The binder covered a patch of an SRPBCC domain-containing protein from an Actinomycetes bacterium, made up of a strand near the N-terminus and a helix whose exposed methionine lay among charged side chains.

Target sequence: MGDGRATLRLTRYLDAPVIEVWAALTEPDSISRWLARPGAVELAEGGPFELHTAAGAATRIHGRVRAVEPERVLELDWHPVGQEPSVVRFELTPAGPGTTLVLDHRRLDERVCMAYARTWERRLDDLEASVAAVETRR

Starting nanobody, numbered sequentially along the chain: QVKLEESGGGLVQAGGSLRLSCAASGRRQYANSWGWFRQTPGKERELVAAIMTYFQWDHYADSVKGRFTISRDNAKSTVYLQMNSLKPEDTAVYYCAAMFWNPHNAYWGPGTQVTVSS

Backbone model:
Amino acid sequence: MGDGRATLRLTRYLDAPVIEVWAALTEPDSISRWLARPGAVELAEGGPFELHTAAGAATRIHGRVRAVEPERVLELDWHPVGQEPSVVRFELTPAGPGTTLVLDHRRLDERVCMAYARTWERRLDDLEASVAAVETRR
Amino acid sequence: QVKLEESGGGLVQAGGSLRLSCAASGRRQYANSWGWFRQTPGKERELVAAIMTYFQWDHYADSVKGRFTISRDNAKSTVYLQMNSLKPEDTAVYYCAAMFWNPHNAYWGPGTQVTVSS
Repeated sequence: MGDGRATLRLTRYLDAPVIEVWAALTEPDSISRWLARPGAVELAEGGPFELHTAAGAATRIHGRVRAVEPERVLELDWHPVGQEPSVVRFELTPAGPGTTLVLDHRRLDERVCMAYARTWERRLDDLEASVAAVETRR
Repeated sequence: QVKLEESGGGLVQAGGSLRLSCAASGRRQYANSWGWFRQTPGKERELVAAIMTYFQWDHYADSVKGRFTISRDNAKSTVYLQMNSLKPEDTAVYYCAAMFWNPHNAYWGPGTQVTVSS
């Protein structure tokens, strides 16, 4: 029954149109503001999605694009060095003038699932602030 | 080192309420966070709610926000999940978990069945 894996799912309403939220998920300068410093990023199935954390020493997350549907879905293999591989999926749905974002992190090592919940909530708070700041400046 | 035991599950009609309890025993109960997970056949365990021991922070899955409340009684080493406005899709085995961050370890209870009839 339990194979040591768990799923974490977070949903946010972002006060920005889908195209702006998509840019925040996929453009290197935007990614660095809320997620991590990107390395190689190719938005095509099988392409790299490499990230470097800023936790005092260089730590890599080896990402690989599993699926990409522009302005709708970005799904990644997610493999931080020294951790078990898992799958991260972002799904965007227009919601009036804004966007509903669903983050689904599956195949996550159950031992770190609650820590990831905290980390993802912080990252999504930063994403929300990032896209809101852009809209306000217009 | 930490032993967890859930109670409070059972059969309830849609719209009803249940309160799950998770009693912790064992030496040095210094978990960094406590949480409730649920699992249905053929699916992974899903994080439902979590609370930190030493920080004011909690987390809820979007499917339960506004209906479920996690809480902790430090004096009794007990964690609760108040489940209101229950829906048939809340039917699952609910597991209590305690997590430590250095090194990362997780301890689980045996689970308690919650069944919500329509």

All structures and effects of edits described here came from computational prediction, not experiment.

Initially, the nanobody's framework residues Arg45 and Leu47 made backbone hydrogen bonds with target Thr7. Its Phe37, Leu47, Ala50 and Met99 surrounded target Met114, while Met52, Trp57 and His59 in CDR2 lay further along the helix.

The first candidate, S33N/G35W/H59E/H104D, underperformed badly in silico. No reliable pose emerged, so any explanation was tentative. His59 had hydrogen-bonded to target Glu121, which a glutamate could repel, and Gly35 in CDR1 may have had no room for tryptophan beside target Met114.

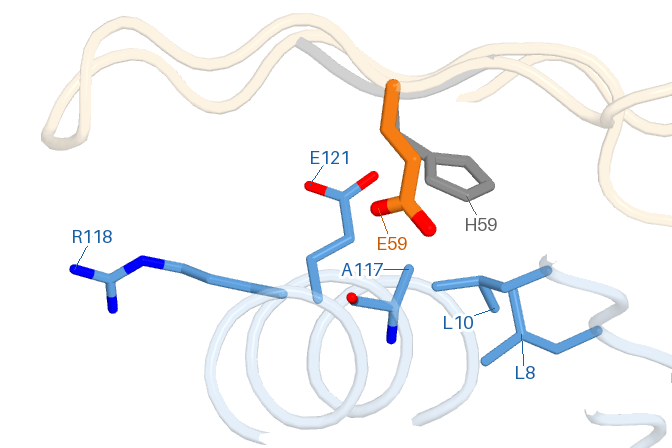
H59E overlaid on the earlier pose near target Leu10, Ala117 and Glu121, with the old side chain gray, the new one orange and target residues blue. Throughout, dashed lines are the polar contacts of just the one model drawn; the text goes by what most predictions agree on, which may be fewer bonds.

A50Y/W57Q, both in CDR2, was expected to give a weaker binder. Tyr50 reached target Arg118 as well as Met114, but Gln57 only grazed target Glu121, giving up the tryptophan's hydrogen bond and broad packing. The binder's Leu47 also lost contact with target Cys113 and Met114, suggesting a less snug fit.

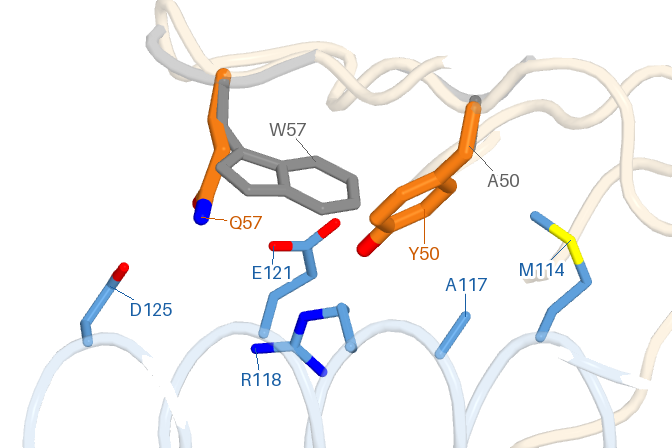
W57Q and A50Y near target Met114, Arg118 and Glu121, with the old binder overlaid on the new pose.

G35E/H104Q was expected to hurt severely. Again the complex could not be modelled with confidence. Gly35 had only brushed target Met114, as had CDR3's His104 with target Arg111 and Val112, so crowding or buried charge at position 35 seemed likelier than lost contacts.

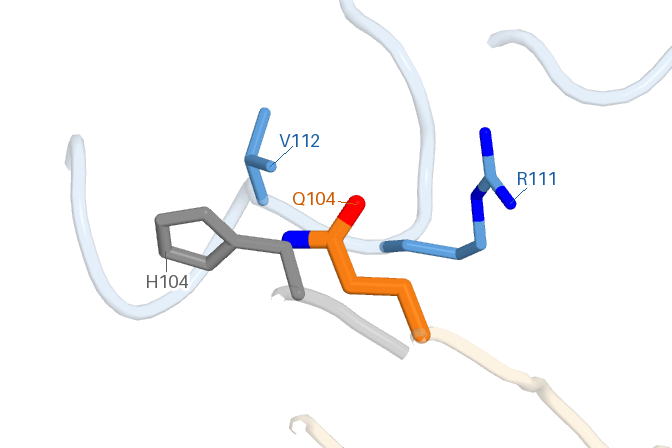
H104Q beside target Arg111 and Val112.

S33I/M99H outperformed the starting design in silico and became the parent sequence. In CDR1, Ile33 packed against target Met114, which serine had hardly reached. In CDR3, His99 traded methionine's packing on target Arg111 and Met114 for a hydrogen bond to the Arg111 backbone. Either the added hydrophobic cover or the polar anchor could have been responsible.

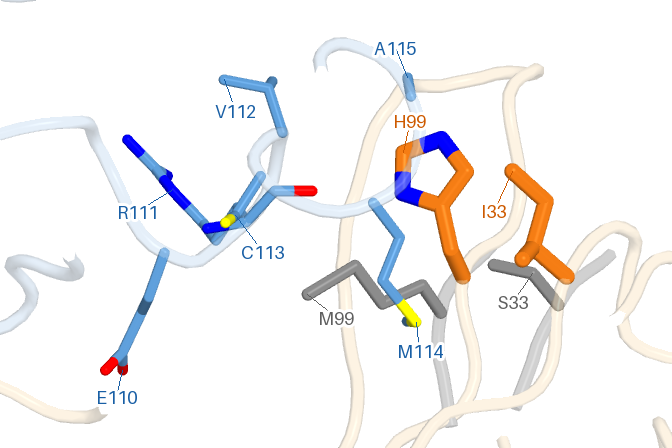
M99H and S33I around target Arg111 and Met114.

With Q29F/M52Y, the predicted binding was weaker than that of the parent sequence. Position 29 in CDR1 stayed off the target, and Tyr52 lay against target Arg118 just as methionine had. The contacts did not explain the decline.

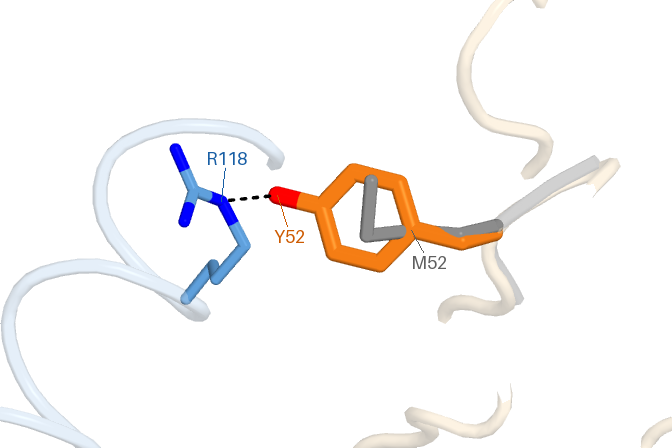
M52Y next to target Arg118.

I33P/W34F/D58Y/A106I made no appreciable difference in silico and was not kept. Pro33 preserved the packing on target Met114, Phe34 remained peripheral, and Tyr58 lost a marginal contact with target Glu121. In CDR3, Ile106 extended alanine's contact with target Arg111 to Glu110, without a net benefit.

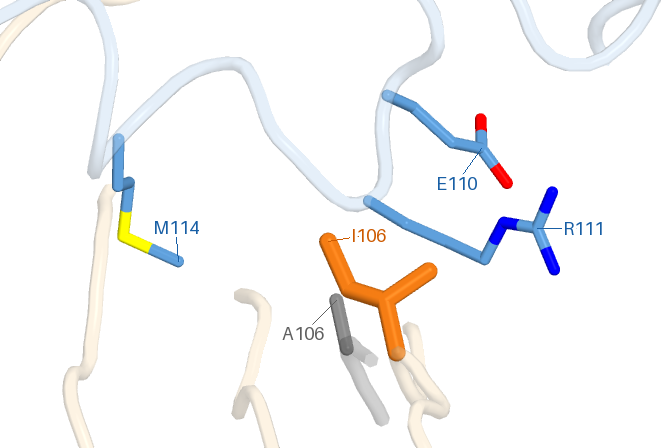
A106I near target Glu110, Arg111 and Met114.

The candidate I33P/A106P also performed about as well as the parent sequence, which stayed in place. The prolines retained the contacts with target Met114 and Arg111, respectively, so both sites appeared to accept a compact nonpolar ring.

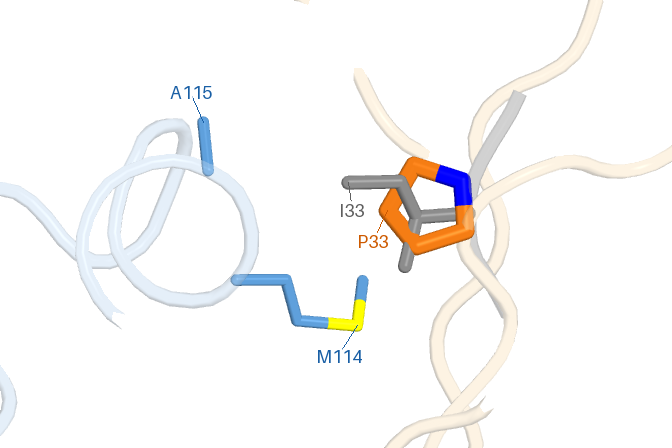
I33P beside target Met114 and Ala115.

M52Y/F55D/Q56G/A106L was expected to be a stronger binder and became the new parent sequence. In CDR2, Asp55 formed a salt bridge with target Arg118 where phenylalanine had made no lasting contact, Tyr52 packed on the same arginine, and Gly56 stayed clear. Leu106 spanned target Glu110 and Arg111, although the binder's Trp57 lost its hydrogen bond to target Glu121. Since M52Y had also appeared in a weaker candidate, the other edits or their combination probably mattered.

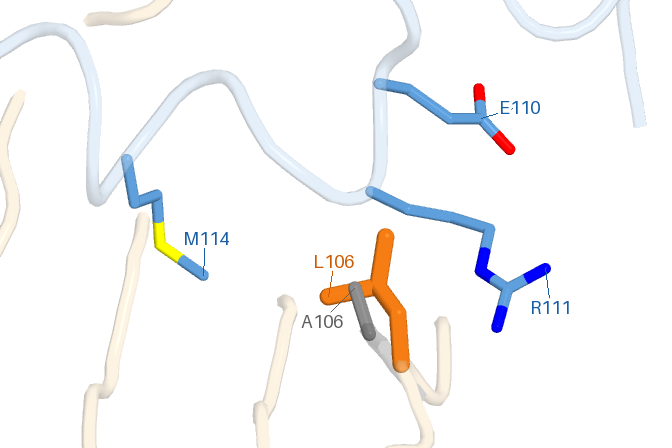
A106L against target Glu110 and Arg111, with Met114 nearby.

A50V/D55G/H104N/L106V was expected neither to help nor to hurt, and was dropped. Val50 still touched target Met114, Val106 exchanged target Glu110 for Met114, and Asn104 had no stable contact. Gly55 removed the salt bridge to target Arg118, so that pairing was either dispensable or offset by the other edits.

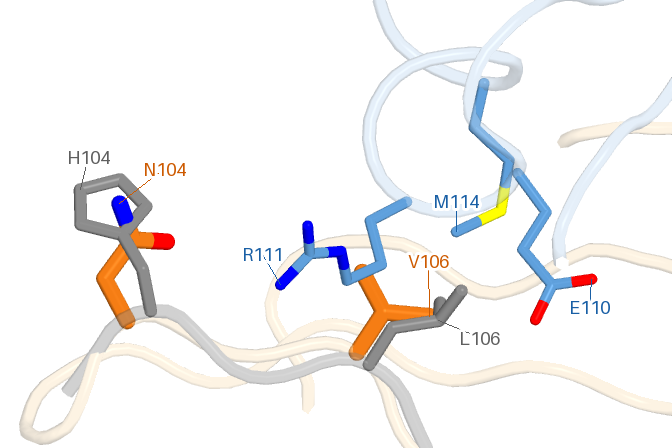
L106V and H104N near target Glu110, Arg111 and Met114.

A31V/W34M/W57S/N102G underperformed the parent sequence in silico. Positions 31, 34 and 102 had little or no contact before or after. Ser57 hydrogen-bonded to target Arg118 but no longer packed across it and Glu121, suggesting that a small polar group could not replace the broad indole ring.

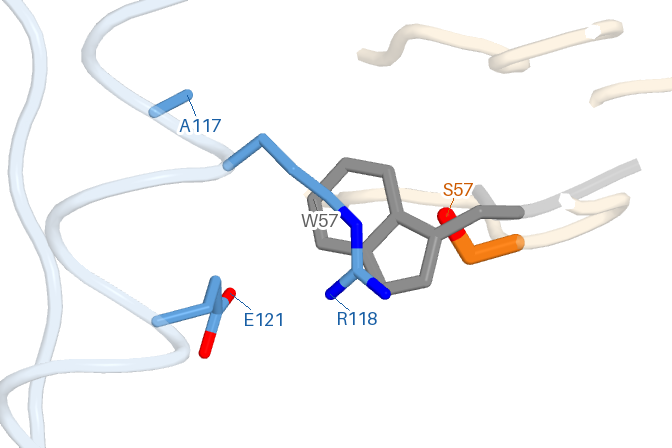
W57S near target Ala117, Arg118 and Glu121.

For G35S/Y52R/D55E/L106I, the expectation was a much weaker binder. Arg52 put positive charge beside target Arg118, and Glu55 failed to keep the salt bridge, which plausibly made that region repulsive. Ser35 pressed on target Met114 while the binder's Ala50 lost contact with it, hinting again at crowding. Ile106 kept leucine's contacts.

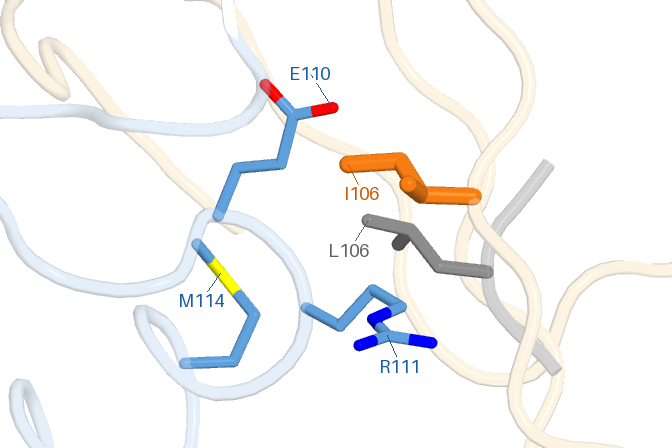
L106I alongside target Glu110, Arg111 and Met114.

Y54G/H104G left the predicted binding essentially unchanged and was not carried forward. Tyr54 in CDR2 had no persistent contact, and His104 had only skimmed target Arg111. Neither glycine engaged the target. This tolerance made position 104 a less likely cause of the earlier unreliable poses.

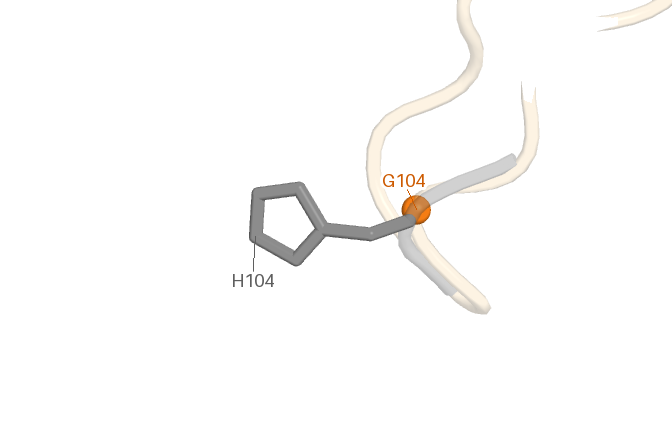
H104G, with no target residue close enough to be drawn.

Y52H/L106R underperformed by a wide margin in silico. His52 kept the packing on target Arg118 and added a hydrogen bond. Arg106 hydrogen-bonded to the backbone of target Arg111 but lost leucine's packing on Glu110. Placing one arginine against another may have been costly, though the edits were not tested separately.

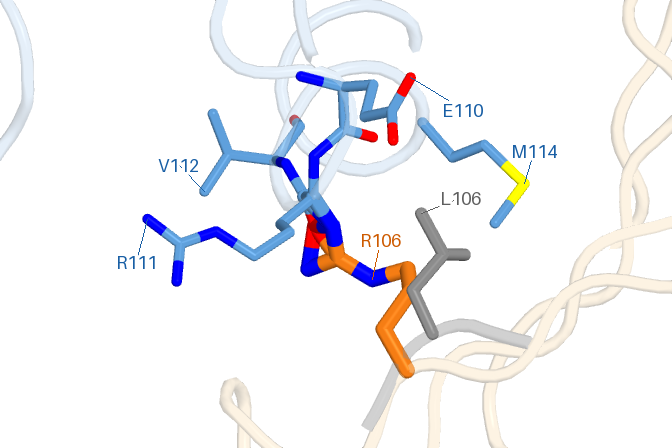
L106R near target Glu110, Arg111 and Val112.

R28T/W34M/W57V/P103S was expected to hurt. Positions 28 and 103 remained away from the target, and Met34 remained marginal. Val57 touched target Arg118 but fell short of Glu121, again pointing to the value of tryptophan's reach. The binder's Leu106 also slipped off target Glu110.

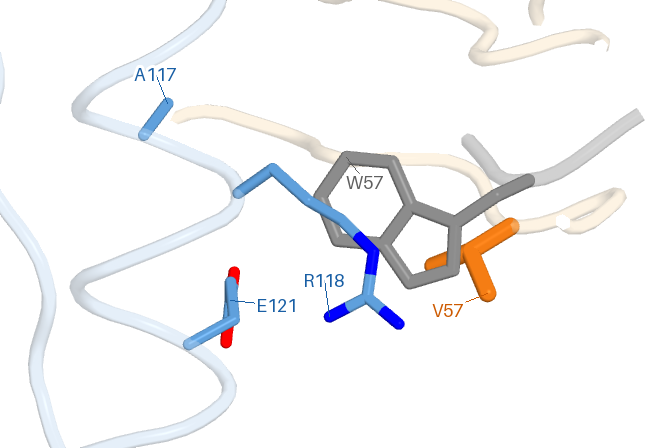
W57V beside target Ala117, Arg118 and Glu121.

Y52S/D55M/W57V/L106A was likewise expected to be a weaker binder. Ser52 replaced packing on target Arg118 with a hydrogen bond, Met55 gave up the salt bridge, Val57 made no steady contact, and Ala106 no longer reached target Glu110. New contacts elsewhere apparently did not compensate for these losses.

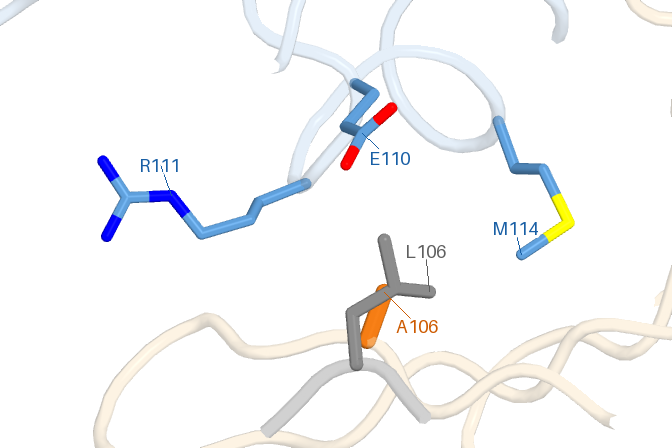
L106A near target Glu110, Arg111 and Met114.

The best design was therefore the parent sequence carrying S33I/M52Y/F55D/Q56G/M99H/A106L. It had a confidently modelled interface and was expected to be a much stronger binder than the start.

Final sequence: QVKLEESGGGLVQAGGSLRLSCAASGRRQYANIWGWFRQTPGKERELVAAIYTYDGWDHYADSVKGRFTISRDNAKSTVYLQMNSLKPEDTAVYYCAAHFWNPHNLYWGPGTQVTVSS

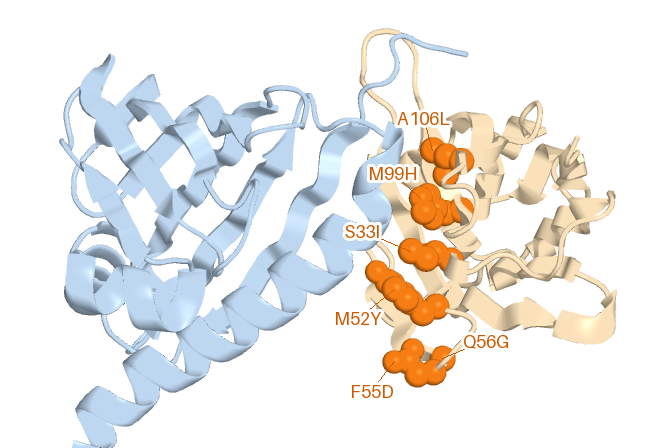
The final complex, with the target pale blue, the binder pale orange and side chains differing from the start shown as orange spheres.

Overall, the predictions favored hydrophobic cover around target Met114, supplied by the binder's Ile33, Phe37, Leu47 and Ala50, with proline tolerated at 33 and valine at 50. The unedited framework provided the polar anchors: Arg45 and Leu47 paired with the backbone of target Thr7, Glu44 and Arg45 formed salt bridges with target Arg107 and Glu110, and Asp62 and Trp108 hydrogen-bonded to target Thr11 and Glu110, respectively.

Along the helix, the favored arrangement placed the binder's Trp57 across target Arg118 and Glu121, with His59 hydrogen-bonded to that glutamate. It also had Tyr52 and an apparently optional Asp55 beside target Arg118, His99 at the backbone of target Arg111, and a nonpolar residue such as leucine at 106. Binder positions 54 and 104 appeared permissive. The edits to avoid, though none was tested alone, were replacing Gly35, shrinking Trp57, and introducing arginine at 52 or 106 next to the target's own arginines.